Notebook on a 63-residue minibinder against a bacterial DUF3168 domain-containing protein

The residue that stood out at this site was an arginine on a β-strand of the target, a long positive side chain in a sheet that otherwise offered mostly threonine, valine and phenylalanine. A binder had to cover the greasy surface and also come to terms with that charge. The target was a DUF3168 domain-containing protein from Bacteria, and the binder was a small protein built mainly from three helices. Every structure and every binding outcome below was computed by a predictive model; none was measured.

Target sequence: MPAPNLAELYQTLRTAILGNAGVVALLSSNTAVYQEVSAVVRIEPPAVFLRIVAENAQTQITALGKWRPALRLTIVAQSADRCRAIEAALQAVLDIPRTVGSPLTGATLRIESLEQVDAIEGGSFLSADQSTVTTLETIWNCSVRAV
Starting binder sequence: MNLQKMTPEELIELAEELAKSKTPESSREVFQIIIFMIFNYPDYFDDELLEIFQEASDIRYQN

Predicted starting complex, target first:
Amino acid sequence: MPAPNLAELYQTLRTAILGNAGVVALLSSNTAVYQEVSAVVRIEPPAVFLRIVAENAQTQITALGKWRPALRLTIVAQSADRCRAIEAALQAVLDIPRTVGSPLTGATLRIESLEQVDAIEGGSFLSADQSTVTTLETIWNCSVRAV
Amino acid sequence: MNLQKMTPEELIELAEELAKSKTPESSREVFQIIIFMIFNYPDYFDDELLEIFQEASDIRYQN
């Protein structure tokens, strides 16, 4: 049984987010979605950290090749209001009803549903340049099928 | 927890201690420290510390 292609899933999601003008207008750049912490990347808010939680019990592939990862999209911005505006823009791009065919397709996978299930406010702090950084962690359930 | 008043060394020690707990709450706290350090102490990340922070971000818990 083939292993889930996490890199393809990440790129499919990142492409959908950065391909949306409404979202990109709220981010610091058209590249401001990151998967992993890197010591060499300076990150300017607003930005989004996209993480796939691949090790939960939902990573088992069914006989139909279905996989249910959880996603964490952490929004960092200058205020809580800015975080919520970005959250709303992400919902408009990513919230895929369970009964509708997925508009998000990679080379070997199809995202069949994507639903936000939680939002956790992380508070505020000052960055080194004395600007405020506020965080909002959004949690999403994802259903993915091999194609 | 007031991260603004902690040294980068104290932040790393706190993140390592929290990572031992393996709970959804401690995992979120570790990632908050990671985000704080990205914006305040980006030069403190080395390969070992990055592995610790990445392991904490991959912890599987229902929210």

The arginine was R72 of the target. Around it lay target R51, T74 and E137, with target E36 and V37 on a nearby loop. Further along, target I43, P45, F49, V76, F125 and V133 made a hydrophobic patch. In the starting design, helix 2 of the binder crossed this surface: F31 lay against target F49, R51 and T74, F39 filled the hydrophobic patch, and N40 hydrogen-bonded to the backbone of target L126 and A128. Binder R28 sat close to target R72, positive beside positive. This design was the first reference.

The first variant carried three swaps, R28→K and F36→I in helix 2 and R60→H in helix 3. It is predicted to bind far worse, and the reference stayed as it was. In the reference, R28 touched target I120 and E137, F36 covered target F125, and R60 only grazed target A54 and N56. The variant gave no reliable modelled pose, so its new contacts could not be read. Isoleucine lacks the aromatic ring that F36 set against F125, which may have contributed, but the three swaps could not be separated.

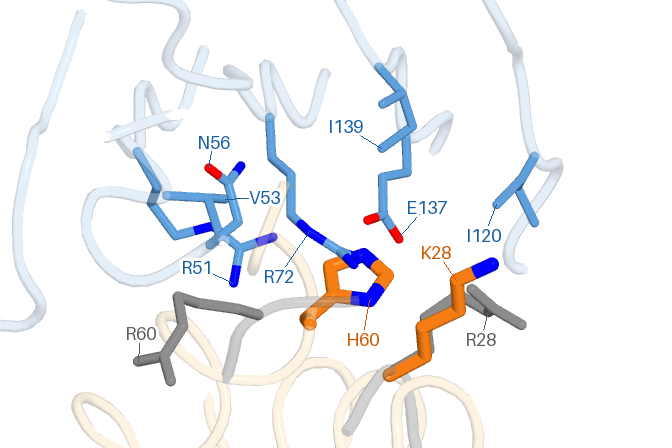
R28→K and R60→H laid onto the earlier design's pose, near target R72, I120, E137 and N56, with the old side chains gray, the new ones orange and the target's residues blue. These views use one predicted model apiece and draw its polar contacts as dashes; the discussion ignores those that don't recur across predictions.

Next came F31→L in helix 2 together with R60→L in helix 3. A large predicted loss followed, and the pair was dropped. F31 had rested on target F49, R51 and T74, while R60 had made only slight contact with the target. Again the model settled on no dependable pose. Leucine is greasy but has no ring, and that may have mattered at position 31; the share due to R60→L is unknown.

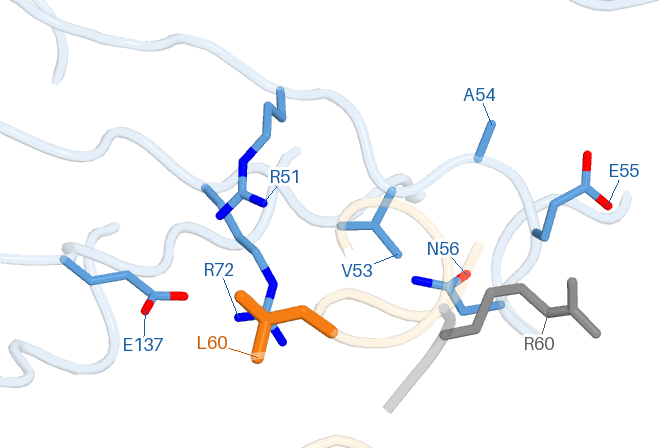
R60→L laid onto the earlier design's pose, near target A54, N56, R72 and E137.

A single swap followed, N40→H, near the end of helix 2. The variant is expected to reduce affinity greatly, so N40 stayed in the reference. N40's side chain had hydrogen-bonded to the backbone of target L126 and A128 while lying against target S127. No trustworthy pose emerged for H40. Histidine is bulkier than asparagine, so crowding is one possible reason.

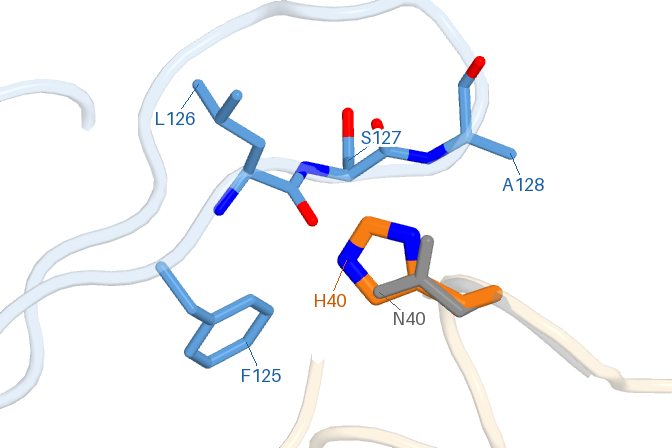
N40→H laid onto the earlier design's pose, beside target F125, L126, S127 and A128.

Two helix 2 positions then changed together, R28→V and F31→M. This variant, too, is predicted to bind far worse, and neither swap was kept. V28 removed the positive charge near target R72, but it also gave up the longer side chain that had reached target I120 and E137. M31 replaced the ring over target F49, R51 and T74 with a flexible, nonpolar chain. With the pose uncertain, the loss of that ring is only a plausible part of the answer.

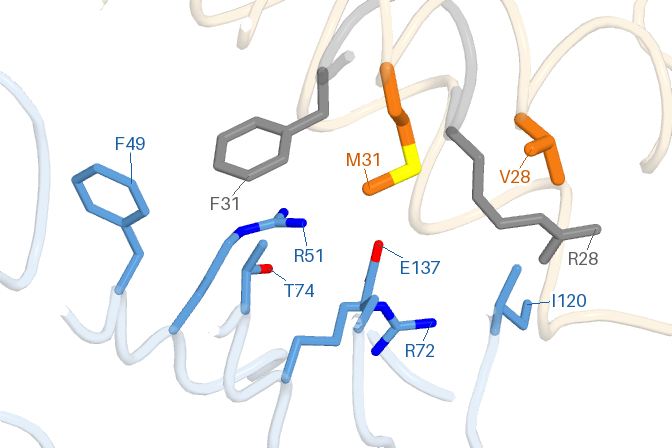
R28→V and F31→M, near target F49, R51, R72, T74, I120 and E137.

F31→H was then paired with Y61→L, near the end of helix 3. The predicted gain was large, and this variant became the new reference. H31 hydrogen-bonded to target E36, R72 and T74 and lay against R72, T74 and E137. Y61 had made no steady contact, whereas L61 rested on target V53, R72 and I139. The whole binder also shifted: F39 reached target F49, Q54 met target R51, the backbone of S57 hydrogen-bonded to target R72, and R28 no longer crowded R72. Histidine can offer both a ring and polar groups, which probably suited this mixed patch, but the two swaps arrived together and share the credit.

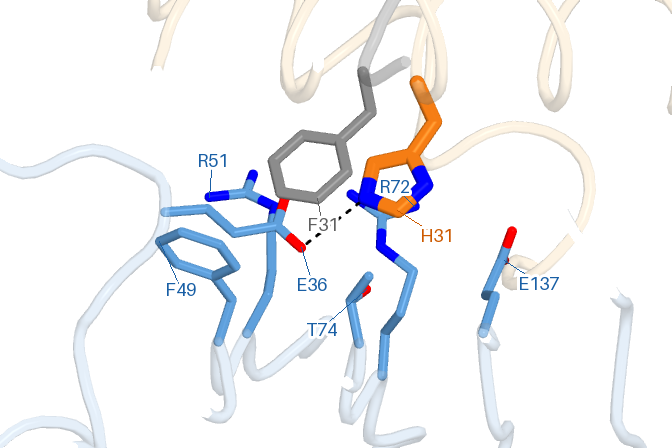
F31→H, near target E36, F49, R51, R72, T74 and E137.

Three swaps near the ends of helix 3 came next: D47→L, L50→K and, in the loop that follows the helix, Q62→L. The variant is predicted to bind better, and all three were carried forward. D47 had made no steady contact; L47 lay against target V37 and S38. K50 still covered target V37, as L50 had, and its side chain added a hydrogen bond to the backbone of target S38. L62 touched target N56. In exchange, the salt bridge between binder R60 and target E137 disappeared from the model. Leucine beside valine is a sensible greasy match, though no single swap can be given the gain.

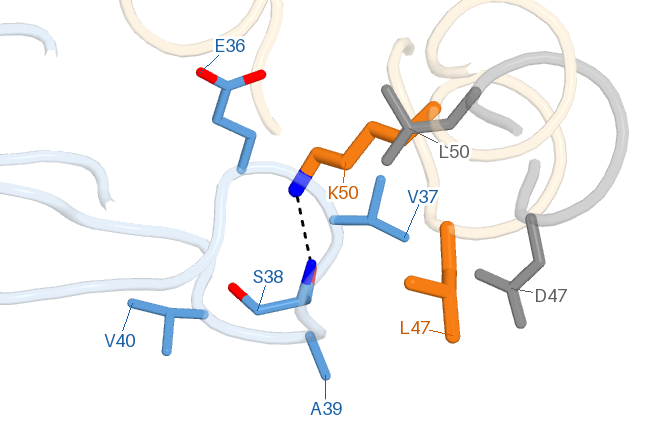
D47→L and L50→K, near target E36, V37, S38, A39 and V40.

F39→Y in helix 2 was tried with L61→I in helix 3. Affinity is expected to be far lower, and the reference kept F39 and L61. The contacts don't account for so large a loss. Y39 held every contact of F39 and gained a hydrogen bond to the backbone of target I43. I61 kept target I139 but let go of V53, H31 lost its hydrogen bond to target R72, and L47 came away from target V37. A cost for placing a polar hydroxyl in a mostly hydrophobic pocket is possible, but unproven here.

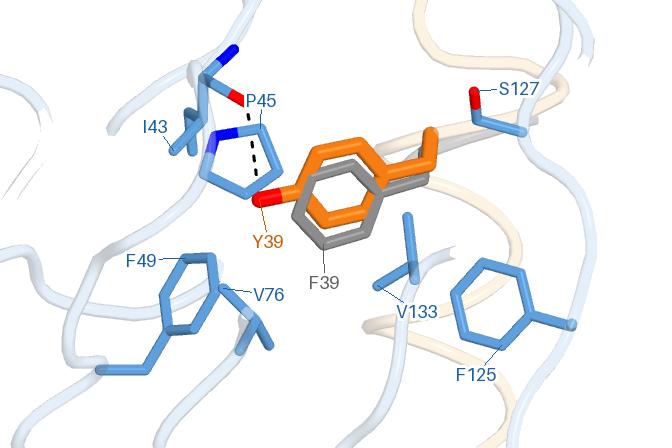
F39→Y, near target I43, P45, F49, V76, F125, S127 and V133.

Another set of three was S21→Q in helix 1, H31→Y in helix 2 and L62→S in the loop after helix 3. The predicted affinity hardly moved, and the reference was left unchanged. Neither S21 nor Q21 made steady contact with the target. Y31 kept the hydrogen bonds to target E36 and T74 but not the one to R72, and it still lay over R72, T74 and E137. S62 gave up most of L62's contact with target N56. Tyrosine, like histidine, combines a ring with a polar group, which may be why it was tolerated.

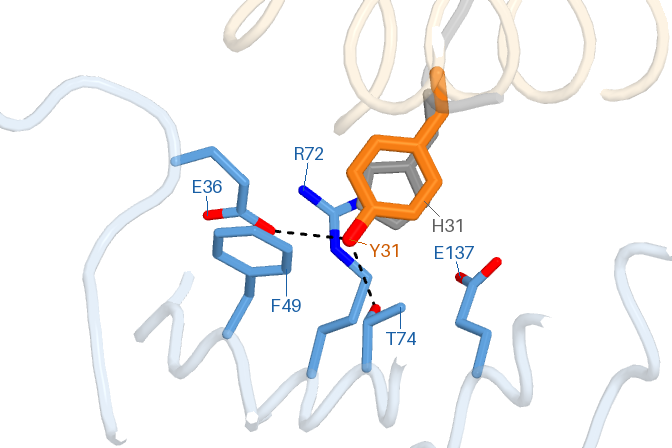
H31→Y, near target E36, F49, R72, T74 and E137.

Position 31 changed once more, this time alone: H31→E. A glutamate might seem the natural partner for target R72, yet the variant is predicted to bind far worse, and H31 stayed. E31 did form a salt bridge with R72. It also sat close to target E137, negative beside negative, and it lost the hydrogen bonds to target E36 and T74. Nearby, binder I35 came away from target F49 and T74. Repulsion from E137 probably offset much of what the salt bridge offered.

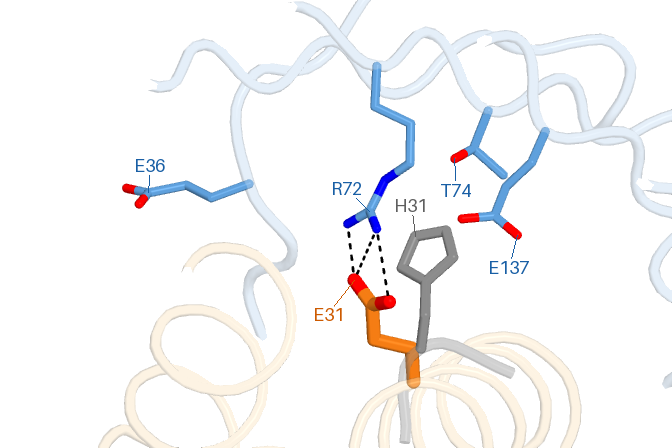
H31→E, near target E36, R72, T74 and E137.

The next variant had one swap, Q54→T, in the middle of helix 3. It is expected to enhance affinity, and it became the reference. T54 kept Q54's contacts with target V37 and R51 but dropped the hydrogen bond to target E36. H31 also lost its hydrogen bonds to E36 and R72, while keeping the one to T74. Nothing new appeared to pay for these losses, so the contacts leave the predicted gain unexplained. What the swap does show is that the hydrogen bond from Q54 to E36 was not needed.

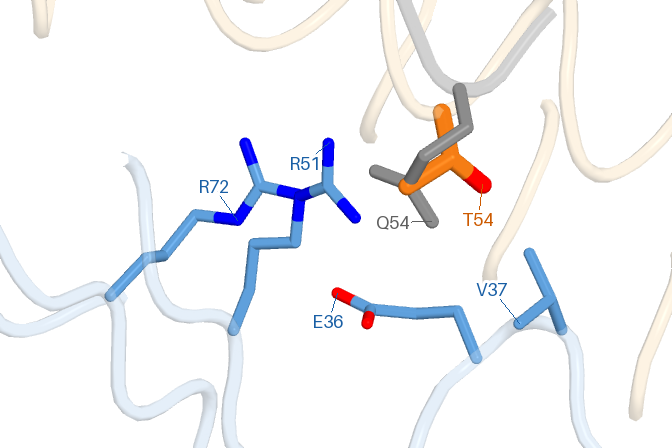
Q54→T, near target E36, V37, R51 and R72.

K20→E in helix 1 was combined with F36→Y in helix 2. This variant is predicted to bind worse, and neither swap was kept. Position 20 made no steady contact before or after, and Y36 still covered target F125. The visible losses lay elsewhere: I35 came away from target T74 and L47 from target V37. Those lost contacts may explain part of the decline, but which swap caused them is unclear.

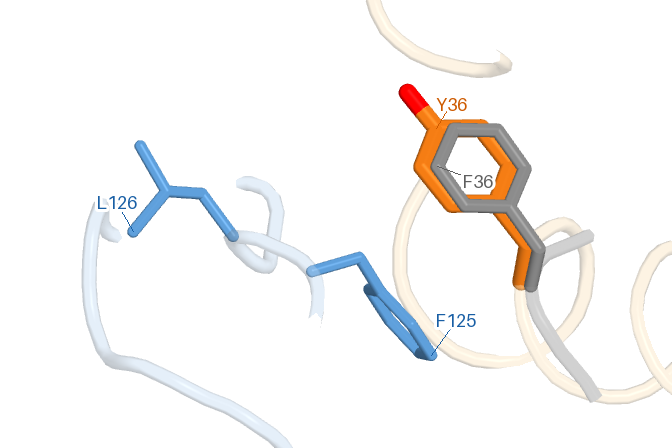
F36→Y, near target F125 and L126.

Helix 2 then took three swaps at once, I35→M, F36→Y and N40→V. The outcome was predicted to be about level with the reference, which was retained. M35 kept target F49 and T74, left F125 and touched E36. V40 lost N40's hydrogen bonds to the backbone of target L126 and A128 and lay on F125 instead. Binder Q4 lost its own hydrogen bond to L126, while H31 gained hydrogen bonds to E36 and R72. Valine cannot replace asparagine's hydrogen bonds, but the new contacts may have made up for them.

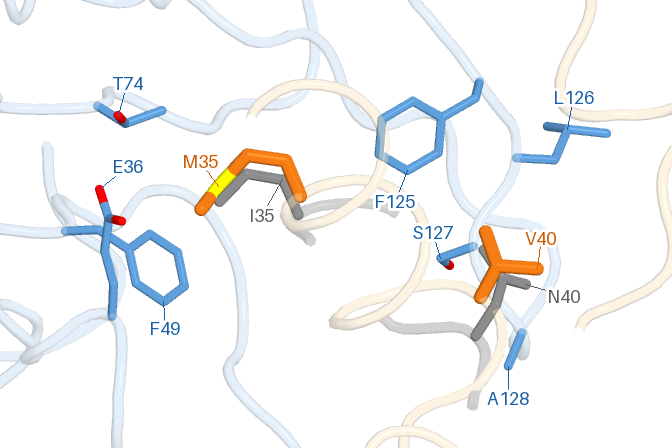
I35→M and N40→V, near target E36, F49, T74, F125, L126, S127 and A128.

I35→Y and F39→L, both on helix 2, were tested together. The model gave a large predicted loss, and both original residues remained. Y35 actually gained contacts, among them a hydrogen bond to target E36 and packing against V76 and T135. L39 went the other way, losing target F49, V76 and S127 along with the backbone-to-backbone hydrogen bond with A128. Leucine is smaller than phenylalanine and has no ring, so it probably filled the pocket less well, although the effect of Y35 was not isolated.

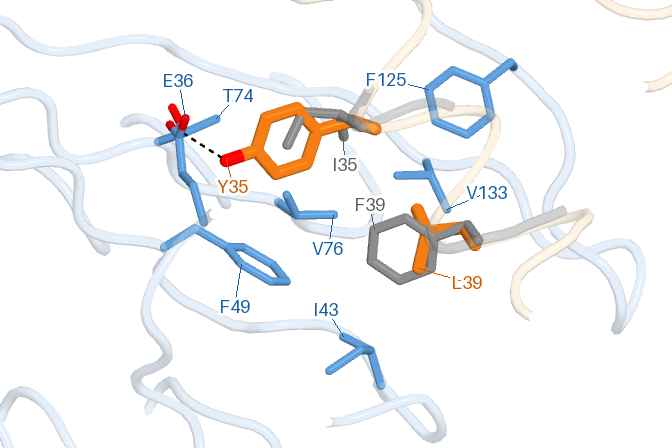
I35→Y and F39→L, near target E36, I43, F49, T74, V76, F125 and V133.

The following variant combined I34→L, F39→W and N40→T, again all in helix 2. It is predicted to bind far worse and was set aside. L34 only brushed target E36. W39 kept the backbone hydrogen bond with target A128 and most of the hydrophobic contacts, but lost S127 and V133. T40 kept none of N40's hydrogen bonds. Tryptophan is larger than phenylalanine and may have fitted the pocket poorly, though the loss cannot be assigned to it alone.

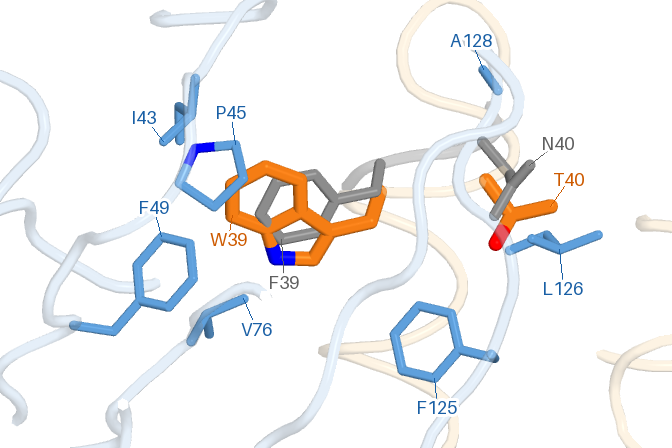
F39→W and N40→T, near target I43, P45, F49, V76, F125, L126 and A128.

K20→E and F36→Y then returned with I35→M added. The variant is expected to bind about as well as the reference, so nothing was carried forward. The same pair without M35 had been predicted worse, which suggests that M35 helped in that setting. M35 kept I35's contacts with target F49, T74 and F125 and also reached T135. Methionine is nonpolar, like isoleucine, and seems an acceptable substitute on this greasy surface.

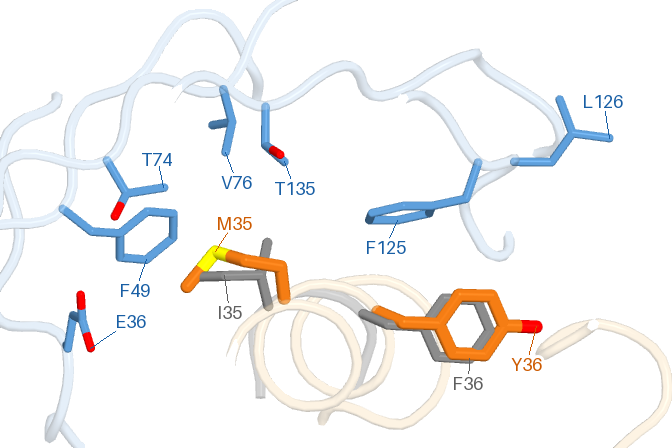
I35→M and F36→Y, near target E36, F49, T74, V76, F125, L126 and T135.

A lone swap in helix 3, E55→Y in the binder, gave no clear predicted change, and the reference stood. Both E55 and Y55 only grazed target R51. H31 traded its hydrogen bond to target T74 for ones to E36 and R72, with no evident benefit. A side chain with so little contact probably had little influence.

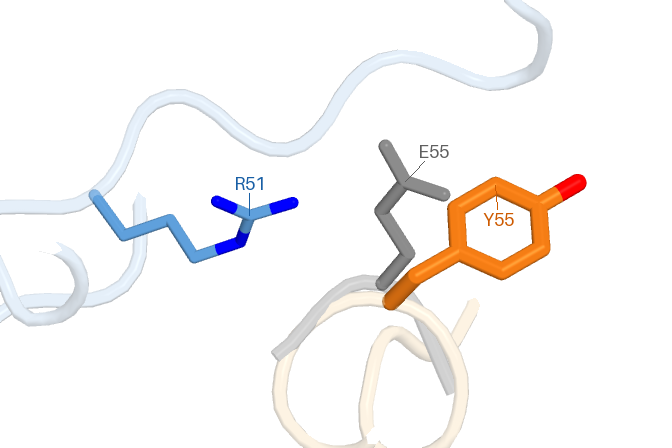
E55→Y in the binder, near target R51.

The best design overall was therefore the Q54→T variant, which also carried F31→H, Y61→L, D47→L, L50→K and Q62→L. It is predicted to bind far better than the starting design, with a confidently modelled interface. In it, binder D58 formed salt bridges with target R51 and R72, and binder R60 formed one with target E137.

Final binder sequence: MNLQKMTPEELIELAEELAKSKTPESSREVHQIIIFMIFNYPDYFDLELKEIFTEASDIRLLN

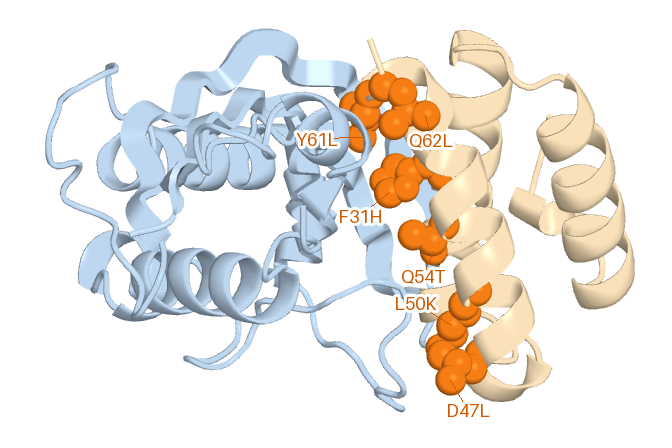
The whole final complex, with the target pale blue, the binder pale orange and the side chains that differ from the start shown as orange spheres.

What did this target want from a binder? At position 39, facing target I43, P45, F49, V76, F125 and V133, the predictions favor phenylalanine: tyrosine, leucine and tryptophan all came with large predicted losses, though always alongside other swaps. Position 35 favors a nonpolar side chain, with isoleucine or methionine both workable. Position 36 favors an aromatic ring over target F125, and phenylalanine is the safer choice, since tyrosine's results depended on its companions.

At position 31, near target E36, R72, T74 and E137, the predictions favor a ring with polar character, histidine or perhaps tyrosine. Glutamate is best avoided there, because target R72 has an acidic neighbor. Position 40 favors asparagine, which reaches the backbone of target L126 and A128; histidine alone was predicted far worse, while valine was tolerated in company.

On helix 3, leucine at 47 and lysine at 50 suit the loop around target V37 and S38, and leucine at 61 suits target V53 and I139, though each entered with other swaps. Threonine at 54 has firmer support, having been tested alone. Acids belong where D58 sits, within reach of target R51 and R72, and a base suits position 60, opposite target E137. Those two charge pairings rest on the modelled contacts, since D58 was never varied and R60 never changed alone.